# Changing a nanobody against toxin RelG

The target is toxin RelG from *Flavisolibacter ginsenosidimutans*.

Target sequence: MYKVFVSEKVENEVKKIPIQYAKKIVEKINLLSENPRPYGNNKLSGFDNLYRIRVGIYRIIYTIEDEILTVEVVKVDHRNSAYK

Starting nanobody, numbered sequentially along the chain: QVQLQESGGGLVQPGGSLRLSCSASGSVSSIYNFGWYRQALGKQRELVANIDSSGSTYYIDSVKGRFTISRDNAKNMVYLQMNSLKPEDTAVYFCNARVIYRGFLISSKRYWGQGTQVTVSS

Predicted starting complex, target first:
């Protein structure tokens, strides 16, 4: 199983999200431990090893380091965010 | 805040040995794992070895059986014993520490040392 971490920035961003969506985001993040490349994932950059999954109107951006079975969530934002 | 300082690099002949050391200071109580990474000239930084808080280790295939990572939690030190060195091991070696914080999610931050040069030259 993979170990899943978030950045401090991401933890703070999730706290600002309405609870009904935040719970689903947390569930999706935790499921990455069993499968870091779930159905519907998109690889964003070949050299940065970035991945994206969706949760409702939000997206989760994360990295995978397969050698040490580690996932790091680096961004959670609104899919249509203008400040991206 | 964690500061890392590597030492023990140098020039060595093929087949030789070196022992790298990394000293961690600052807010060290939450360090979860240490890793050694290396970067050869013109190449991307790559993982070499990792050791977690339970003492479980990982090595890339090219160094298995030749390199050993270990840690001394009392001294906040991590080591890389490098035996049977080869020219392809020539690189700058970086110590890395992952610090975790427990909240409703497990958050983390990674810290890097300045690096130490290892040169294996025939």
């Amino acid at each position: 199983m993979y170990k899943v971490f978030v950045s401090e920035k991401v933890e703070n961003e999730v706290k600002k999200i309405p609870i009904q969506y935040a719970k689903k985001i947390v569930e999706k993040i935790n499921l990455l431990s069993e499968n870091p490349r779930p159905y519907g994932n998109n690889k964003l950059s070949g050299f940065d090893n970035l991945y994206r999954i969706r949760v409702g109107i939000y997206r989760i951006i994360y990295t995978i380091e397969d050698e040490i079975l580690t996932v790091e969530v680096v961004k959670v934002d609104h899919r249509n965010s203008a400040y991206k | 805040q964690v500061q890392l300082q590597e030492s023990g690099g140098g020039l060595v002949q093929p087949g030789g040995s070196l022992r790298l050391s990394c000293s961690a200071s600052g807010s060290v109580s939450s360090i979860y794992n240490f890793g050694w990474y290396r970067q050869a000239l013109g190449k991307q930084r790559e993982l070499v070895a990792n050791i977690d808080s339970s003492g479980s280790t990982y090595y890339i295939d090219s160094v298995k059986g030749r390199f050993t990572i270990s840690r001394d939690n009392a001294k906040n030190m991590v080591y890389l014993q490098m035996n049977s060195l080869k020219p392809e091991d020539t690189a700058v070696y970086f110590c890395n520490a992952r610090v975790i914080y427990r909240g409703f999610l497990i958050s983390s931050k990674r810290y890097w040392g300045q690096g130490t040069q290892v040169t294996v030259s025939s």

All structures and changes in binding described here are predictions rather than measurements.

## Ser107Val

Ser107, in the binder's CDR3, lies against target Val6 and hydrogen-bonds to target Glu11. What happens when valine removes its hydroxyl?

Result: The candidate ranks better and becomes the parent, the design on which further changes are made. Val107 rests against target Glu8 and Glu11, and packing along their carbon chains probably outweighs the lost hydrogen bond.

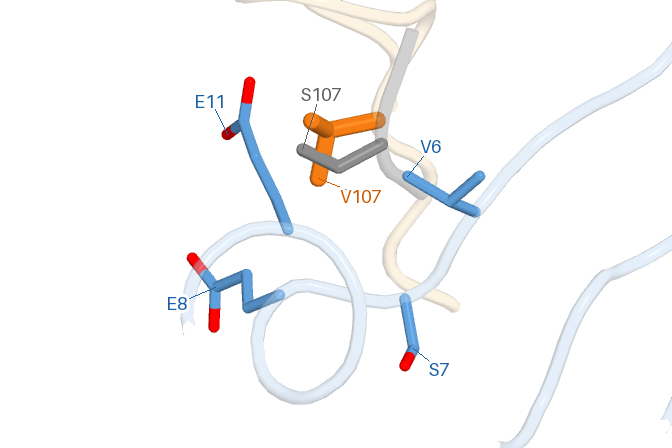
Ser107Val near target Val6, Glu8 and Glu11, with the old side chain gray, the new one orange and target residues blue. In every panel, a dashed line is a polar contact in that particular model; the description keeps to bonds found in a majority of the models.

## Arg98Phe

CDR3's Arg98 leans on target Phe5 and forms a salt bridge with target Glu72. Can an aromatic ring substitute?

Result: The change is predicted to impair binding and is dropped. Phe98 touches both residues but cannot pair with Glu72's charge, a likely cost despite new polar contacts elsewhere.

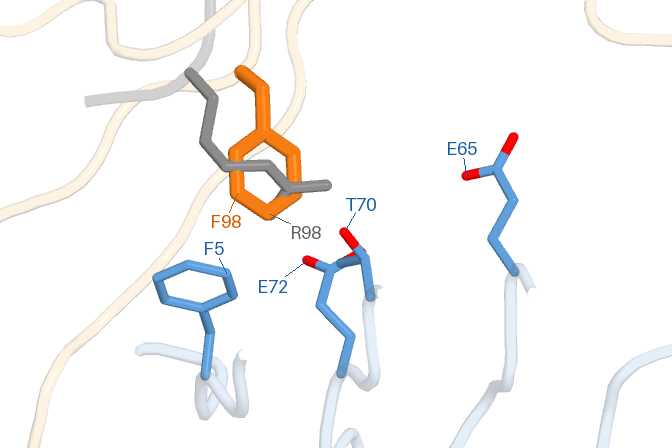
Arg98Phe near target Phe5 and Glu72.

## Tyr32Arg/Tyr58Leu

Tyr32 in CDR1 contacts target Phe5, while Tyr58 in CDR2 meets the target's loop residues Glu67 and Ile68. How does the binder fare without these rings?

Result: It ranks worse, so the parent stays. Arg32 finds no lasting partner, and Leu58 retains only Glu67. Either loss could be responsible.

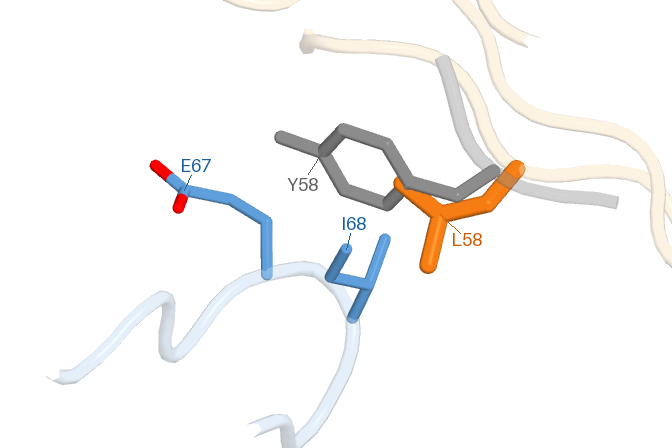
Tyr58Leu beside target Glu67 and Ile68.

## Phe104Leu

Phe104 in CDR3 touches target Lys15, and its backbone hydrogen-bonds to target Glu11. Does leucine suit this spot?

Result: This candidate is a better predicted binder and the new parent. Leu104 keeps the backbone bond and settles against target Val14 and Val26, suggesting that a branched side chain fits these nonpolar helix residues well.

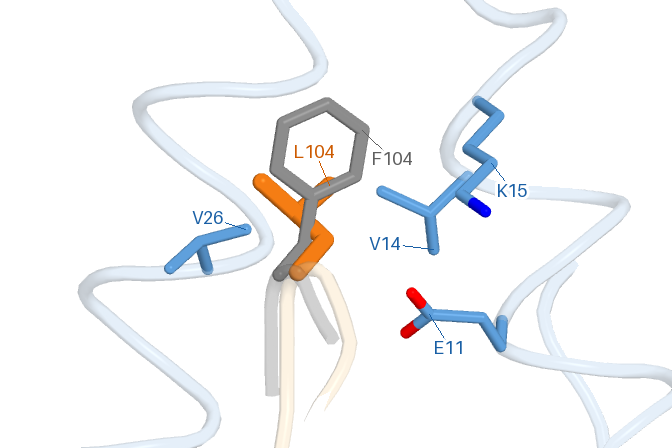
Phe104Leu among target Glu11, Val14, Lys15 and Val26.

## Arg98Tyr/Ile106Lys

Binder Arg98 pairs with target Glu72 and, like CDR3's Ile106, touches target Phe5. Ile106 also bonds backbone to backbone with target Val6. What do tyrosine and lysine bring?

Result: The pair is computed to be highly unfavorable and is discarded. No reliable complex emerges. Losing the salt bridge and placing a charge beside Phe5 may both contribute.

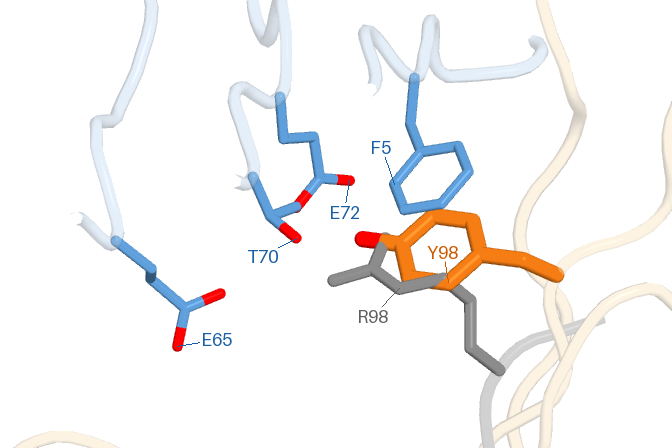
Arg98Tyr near target Phe5 and Glu72.

## Leu105Glu/Val107Ile

CDR3's Leu105 nestles against target Val6, Val26 and Ile29, with a backbone hydrogen bond to target Glu11. Binder Val107 touches target Glu8 and Glu11. Will an acid and a larger branched residue fit?

Result: The candidate ranks far worse, with no dependable binding arrangement, and is set aside. A charge in the hydrophobic patch is a plausible cause, though Ile107 may share responsibility.

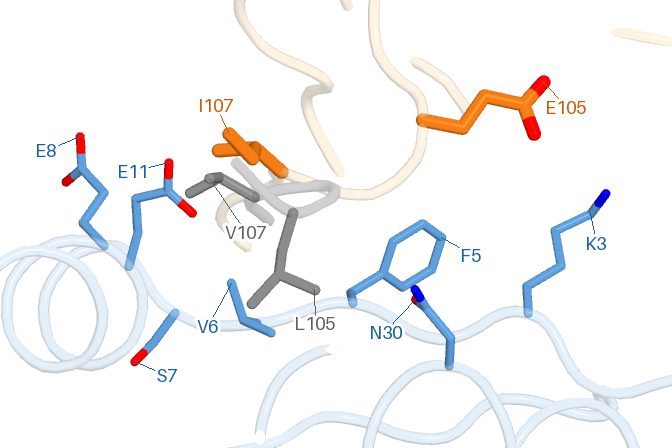
Leu105Glu/Val107Ile laid onto the earlier design's pose, near target Val6, Glu8 and Glu11.

## Val28Ile/Tyr58Val

Val28 in CDR1 has no persistent target contact, while binder Tyr58 touches target Glu67 and Ile68. What follows from enlarging one and shrinking the other?

Result: Together the changes are predicted to improve binding, and both carry forward. Ile28 still lacks a steady partner, and Val58 touches Ile68. Framework residues Tyr37 and Leu47 gain packing against target Glu65 and Glu67, respectively. The framework may sit more snugly, but neither change can be credited alone.

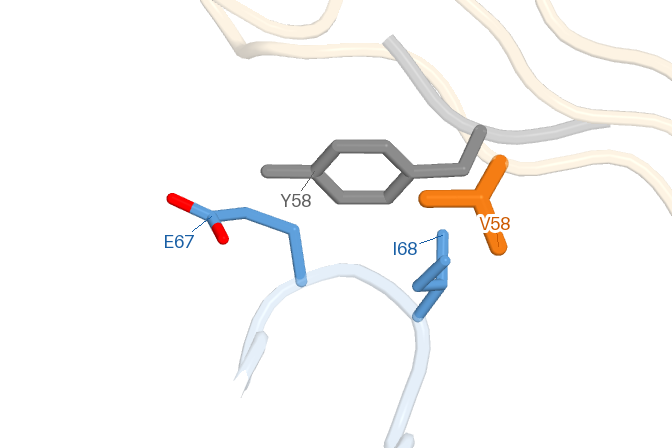
Tyr58Val beside target Glu67 and Ile68.

## Arg98Leu/Ser108Trp

Binder Arg98 bridges to target Glu72. CDR3's Ser108 shares target Phe5 with it and makes backbone hydrogen bonding with target Val6. Do hydrophobic replacements serve here?

Result: This is a much poorer predicted binder, and the parent stands. Its placement is uncertain. The salt bridge is impossible, and tryptophan may crowd the paired backbones.

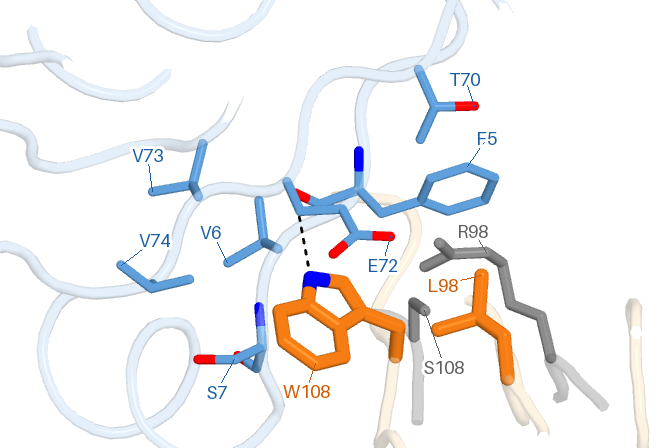
Arg98Leu/Ser108Trp near target Phe5, Val6 and Glu72.

## Leu105Lys

Binder Leu105 contacts target Val6, Val26 and Ile29. Can lysine's long carbon chain do the same?

Result: The change is predicted to impair binding severely and is dropped. The complex cannot be modelled with confidence, probably because burying a charged tip among nonpolar residues is costly.

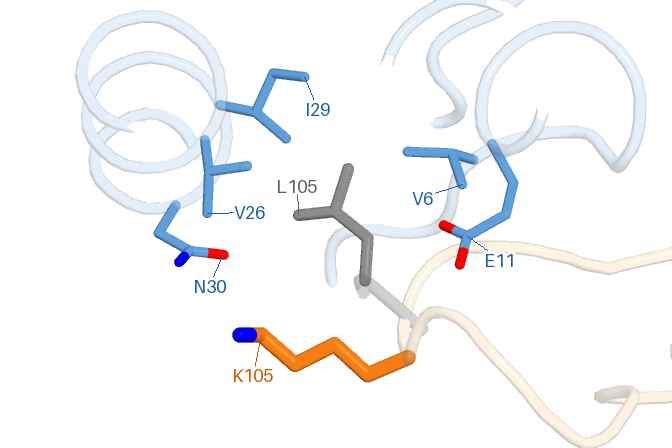
Leu105Lys laid onto the earlier design's pose, near target Val6, Val26 and Ile29.

## Arg98Gly/Ser108Gly

Binder Arg98 and Ser108 both touch target Phe5, and bond to target Glu72 and Val6, respectively. What if both side chains go?

Result: The candidate ranks far worse and is not kept. It has no trustworthy pose. Besides removing the salt bridge, the glycines may leave CDR3 too flexible.

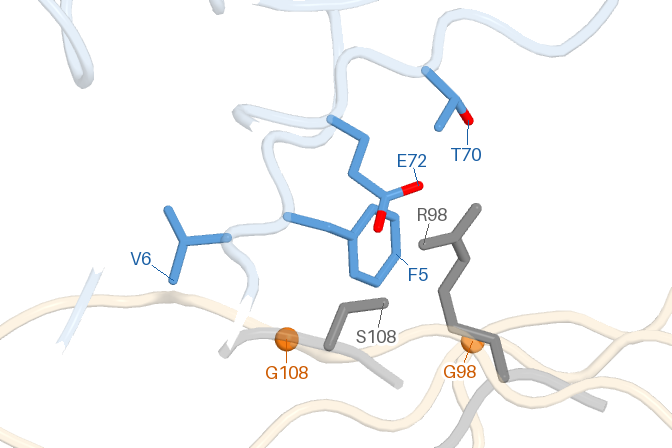
Arg98Gly/Ser108Gly near target Phe5, Val6 and Glu72.

## Leu105Gln

Glutamine is polar but uncharged. Can it replace binder Leu105 against target Val6, Val26 and Ile29?

Result: The change is computed to be strongly unfavorable, leaving the parent in place. Gln105 abandons the patch and merely grazes target Phe5, while binder Leu104 loses its bond to target Glu11. The site apparently needs hydrophobicity as well as neutrality.

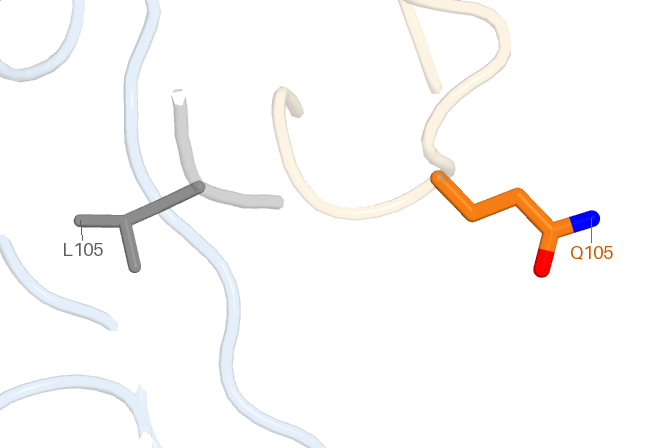
Leu105Gln with the old binder laid onto the new pose, and no target residue close enough to draw.

## Gly103Phe

Gly103 in CDR3 only brushes target Glu11. What does adding a ring do?

Result: The candidate ranks far worse and is discarded. Phe103 makes no stable contact. Binder Tyr101 loses its hydrogen bond to target Glu8, and Leu104 and Leu105 lose theirs to Glu11. Glycine may permit a loop shape that larger residues resist.

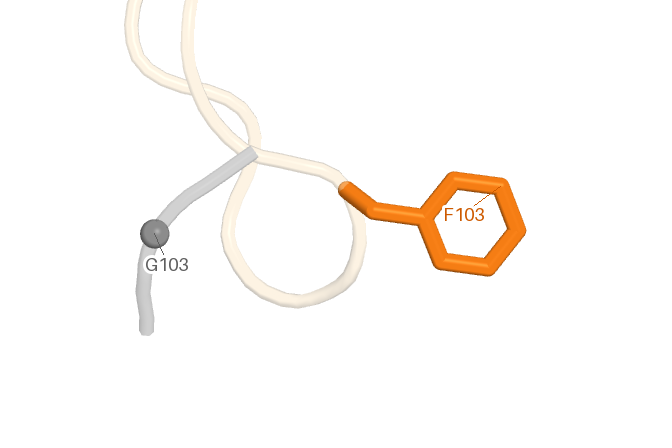
Gly103Phe with the old binder laid onto the new pose, and no target residue close enough to draw.

## Tyr101Phe/Leu105Tyr

CDR3's Tyr101 hydrogen-bonds to target Glu8, and Leu105 occupies the target's hydrophobic patch. How do phenylalanine and tyrosine compare?

Result: They make a much poorer predicted binder, and neither is kept. Phe101 touches Glu8 without bonding, Tyr105 retains only target Val26, and binder Leu104 loses its backbone bond. The missing hydroxyl, an ill-fitting ring at 105, or both could explain this.

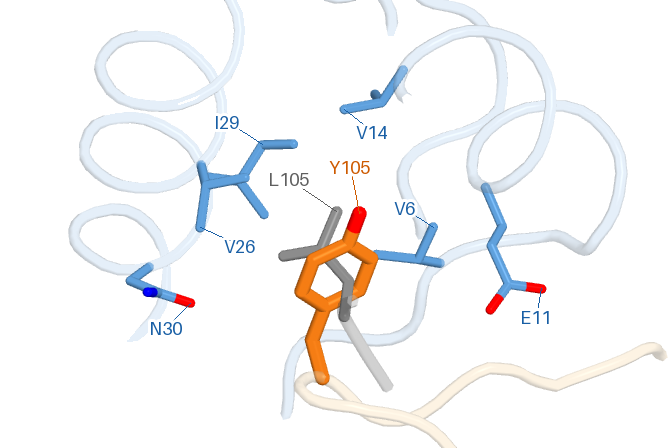
Leu105Tyr near target Val6, Val26 and Ile29.

## Asn50Ser

Asn50 in CDR2 rests on target Ile68. Does shortening it matter?

Result: The candidate ranks about the same, and the parent is retained. Ser50 only skims Ile68, so this contact seems to contribute little.

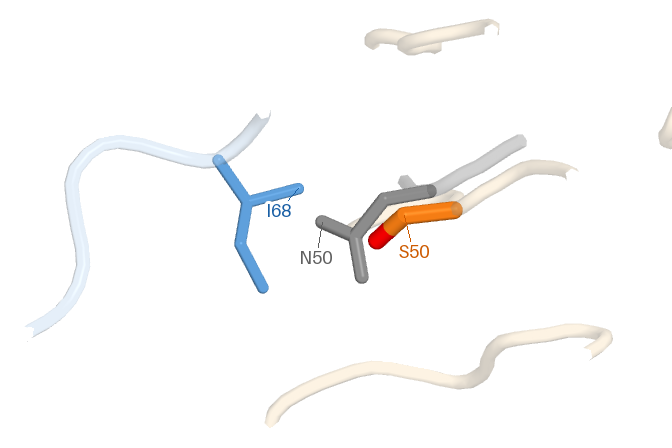
Asn50Ser beside target Ile68.

## Ser53Asp/Ile100Val

Ser53 in CDR2 has no regular target partner, and Ile100 in CDR3 lies on target Phe5. What comes of adding a charge and trimming a methyl group?

Result: The pair is computed to be favorable and joins the parent. Val100 keeps Phe5, while Asp53 has no steady contact. Binder Tyr32 gains target Lys3, and Tyr37 loses its packing on target Glu65. These shifts do not clearly explain the gain.

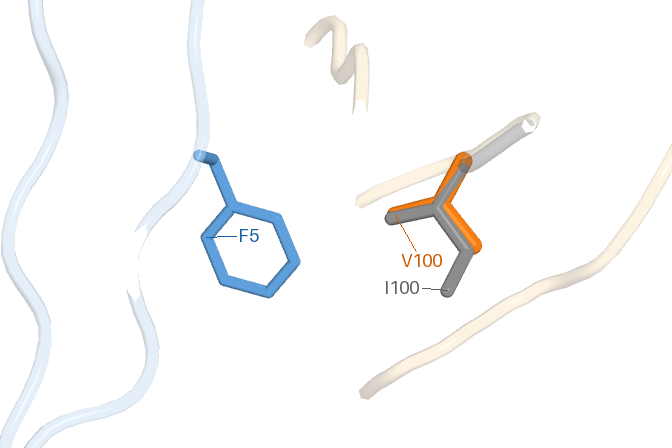
Ile100Val beside target Phe5.

## Asn50Leu/Gly103Lys

Binder Asn50 touches target Ile68, and Gly103 sits at the edge of target Glu11. Will leucine and lysine complement these neighbors?

Result: The candidate ranks far worse and is dropped. Leu50 keeps Ile68, but Lys103 finds no lasting partner. Hydrogen bonds from binder Tyr37, Tyr101 and Leu104 disappear. The resemblance to Gly103Phe points toward the lost glycine, though Leu50 may contribute.

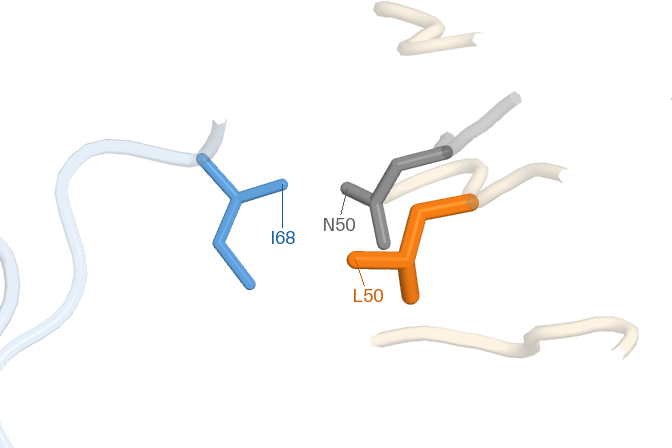
Asn50Leu beside target Ile68.

## Arg98Trp/Leu105Tyr

Binder Arg98 meets target Phe5 and Glu72, and Leu105 meets target Val6, Val26 and Ile29. Can large aromatics cover both sites?

Result: The pair is predicted to impair binding greatly, so the parent remains. Trp98 spreads over target Phe5, Thr70 and Glu72 without a salt bridge. Tyr105 misses Ile29 and the backbone bond to Glu11. Broader contact at 98 apparently cannot offset such losses.

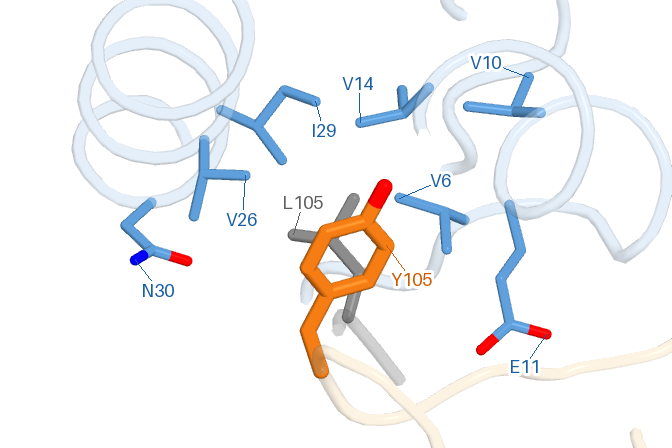
Leu105Tyr near target Val6, Val26 and Ile29.

## What RelG wants from a binder

The best design combines Val28Ile/Ser53Asp/Tyr58Val/Ile100Val/Phe104Leu/Ser107Val. It ranks far better than the start, and its interface is predicted with confidence.

Final sequence: QVQLQESGGGLVQPGGSLRLSCSASGSISSIYNFGWYRQALGKQRELVANIDDSGSTVYIDSVKGRFTISRDNAKNMVYLQMNSLKPEDTAVYFCNARVVYRGLLIVSKRYWGQGTQVTVSS

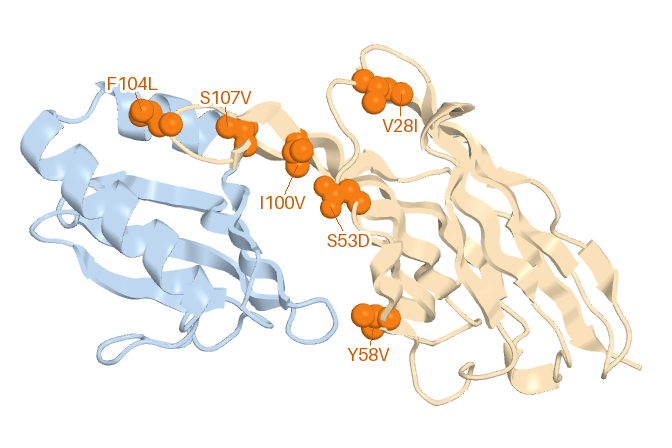
The final complex, with the target pale blue, the binder pale orange and side chains that differ from the start as orange spheres.

The predictions favor a CDR3 that pairs its backbone, at Ile106 and Ser108, with target Val6, and places Leu105 against target Val6, Val26 and Ile29. Leucine at binder position 104 and valine at 107 suit the neighboring helical surface, while binder Tyr32, Arg98 and Val100 gather around target Phe5.

The target's acids take polar partners: Glu72 pairs with binder Arg98, Glu65 with Arg110 and Tyr37, Glu8 with Tyr101, and Glu11 with the backbone of Leu104 and Leu105.

The predictions argue against charged or polar residues at binder position 105, against replacing Arg98, and against bulk in place of Gly103. Tyrosine at 105 and changes at 106 and 108 also look risky, though each appears only alongside another change. Position 50 tolerates a smaller polar side chain.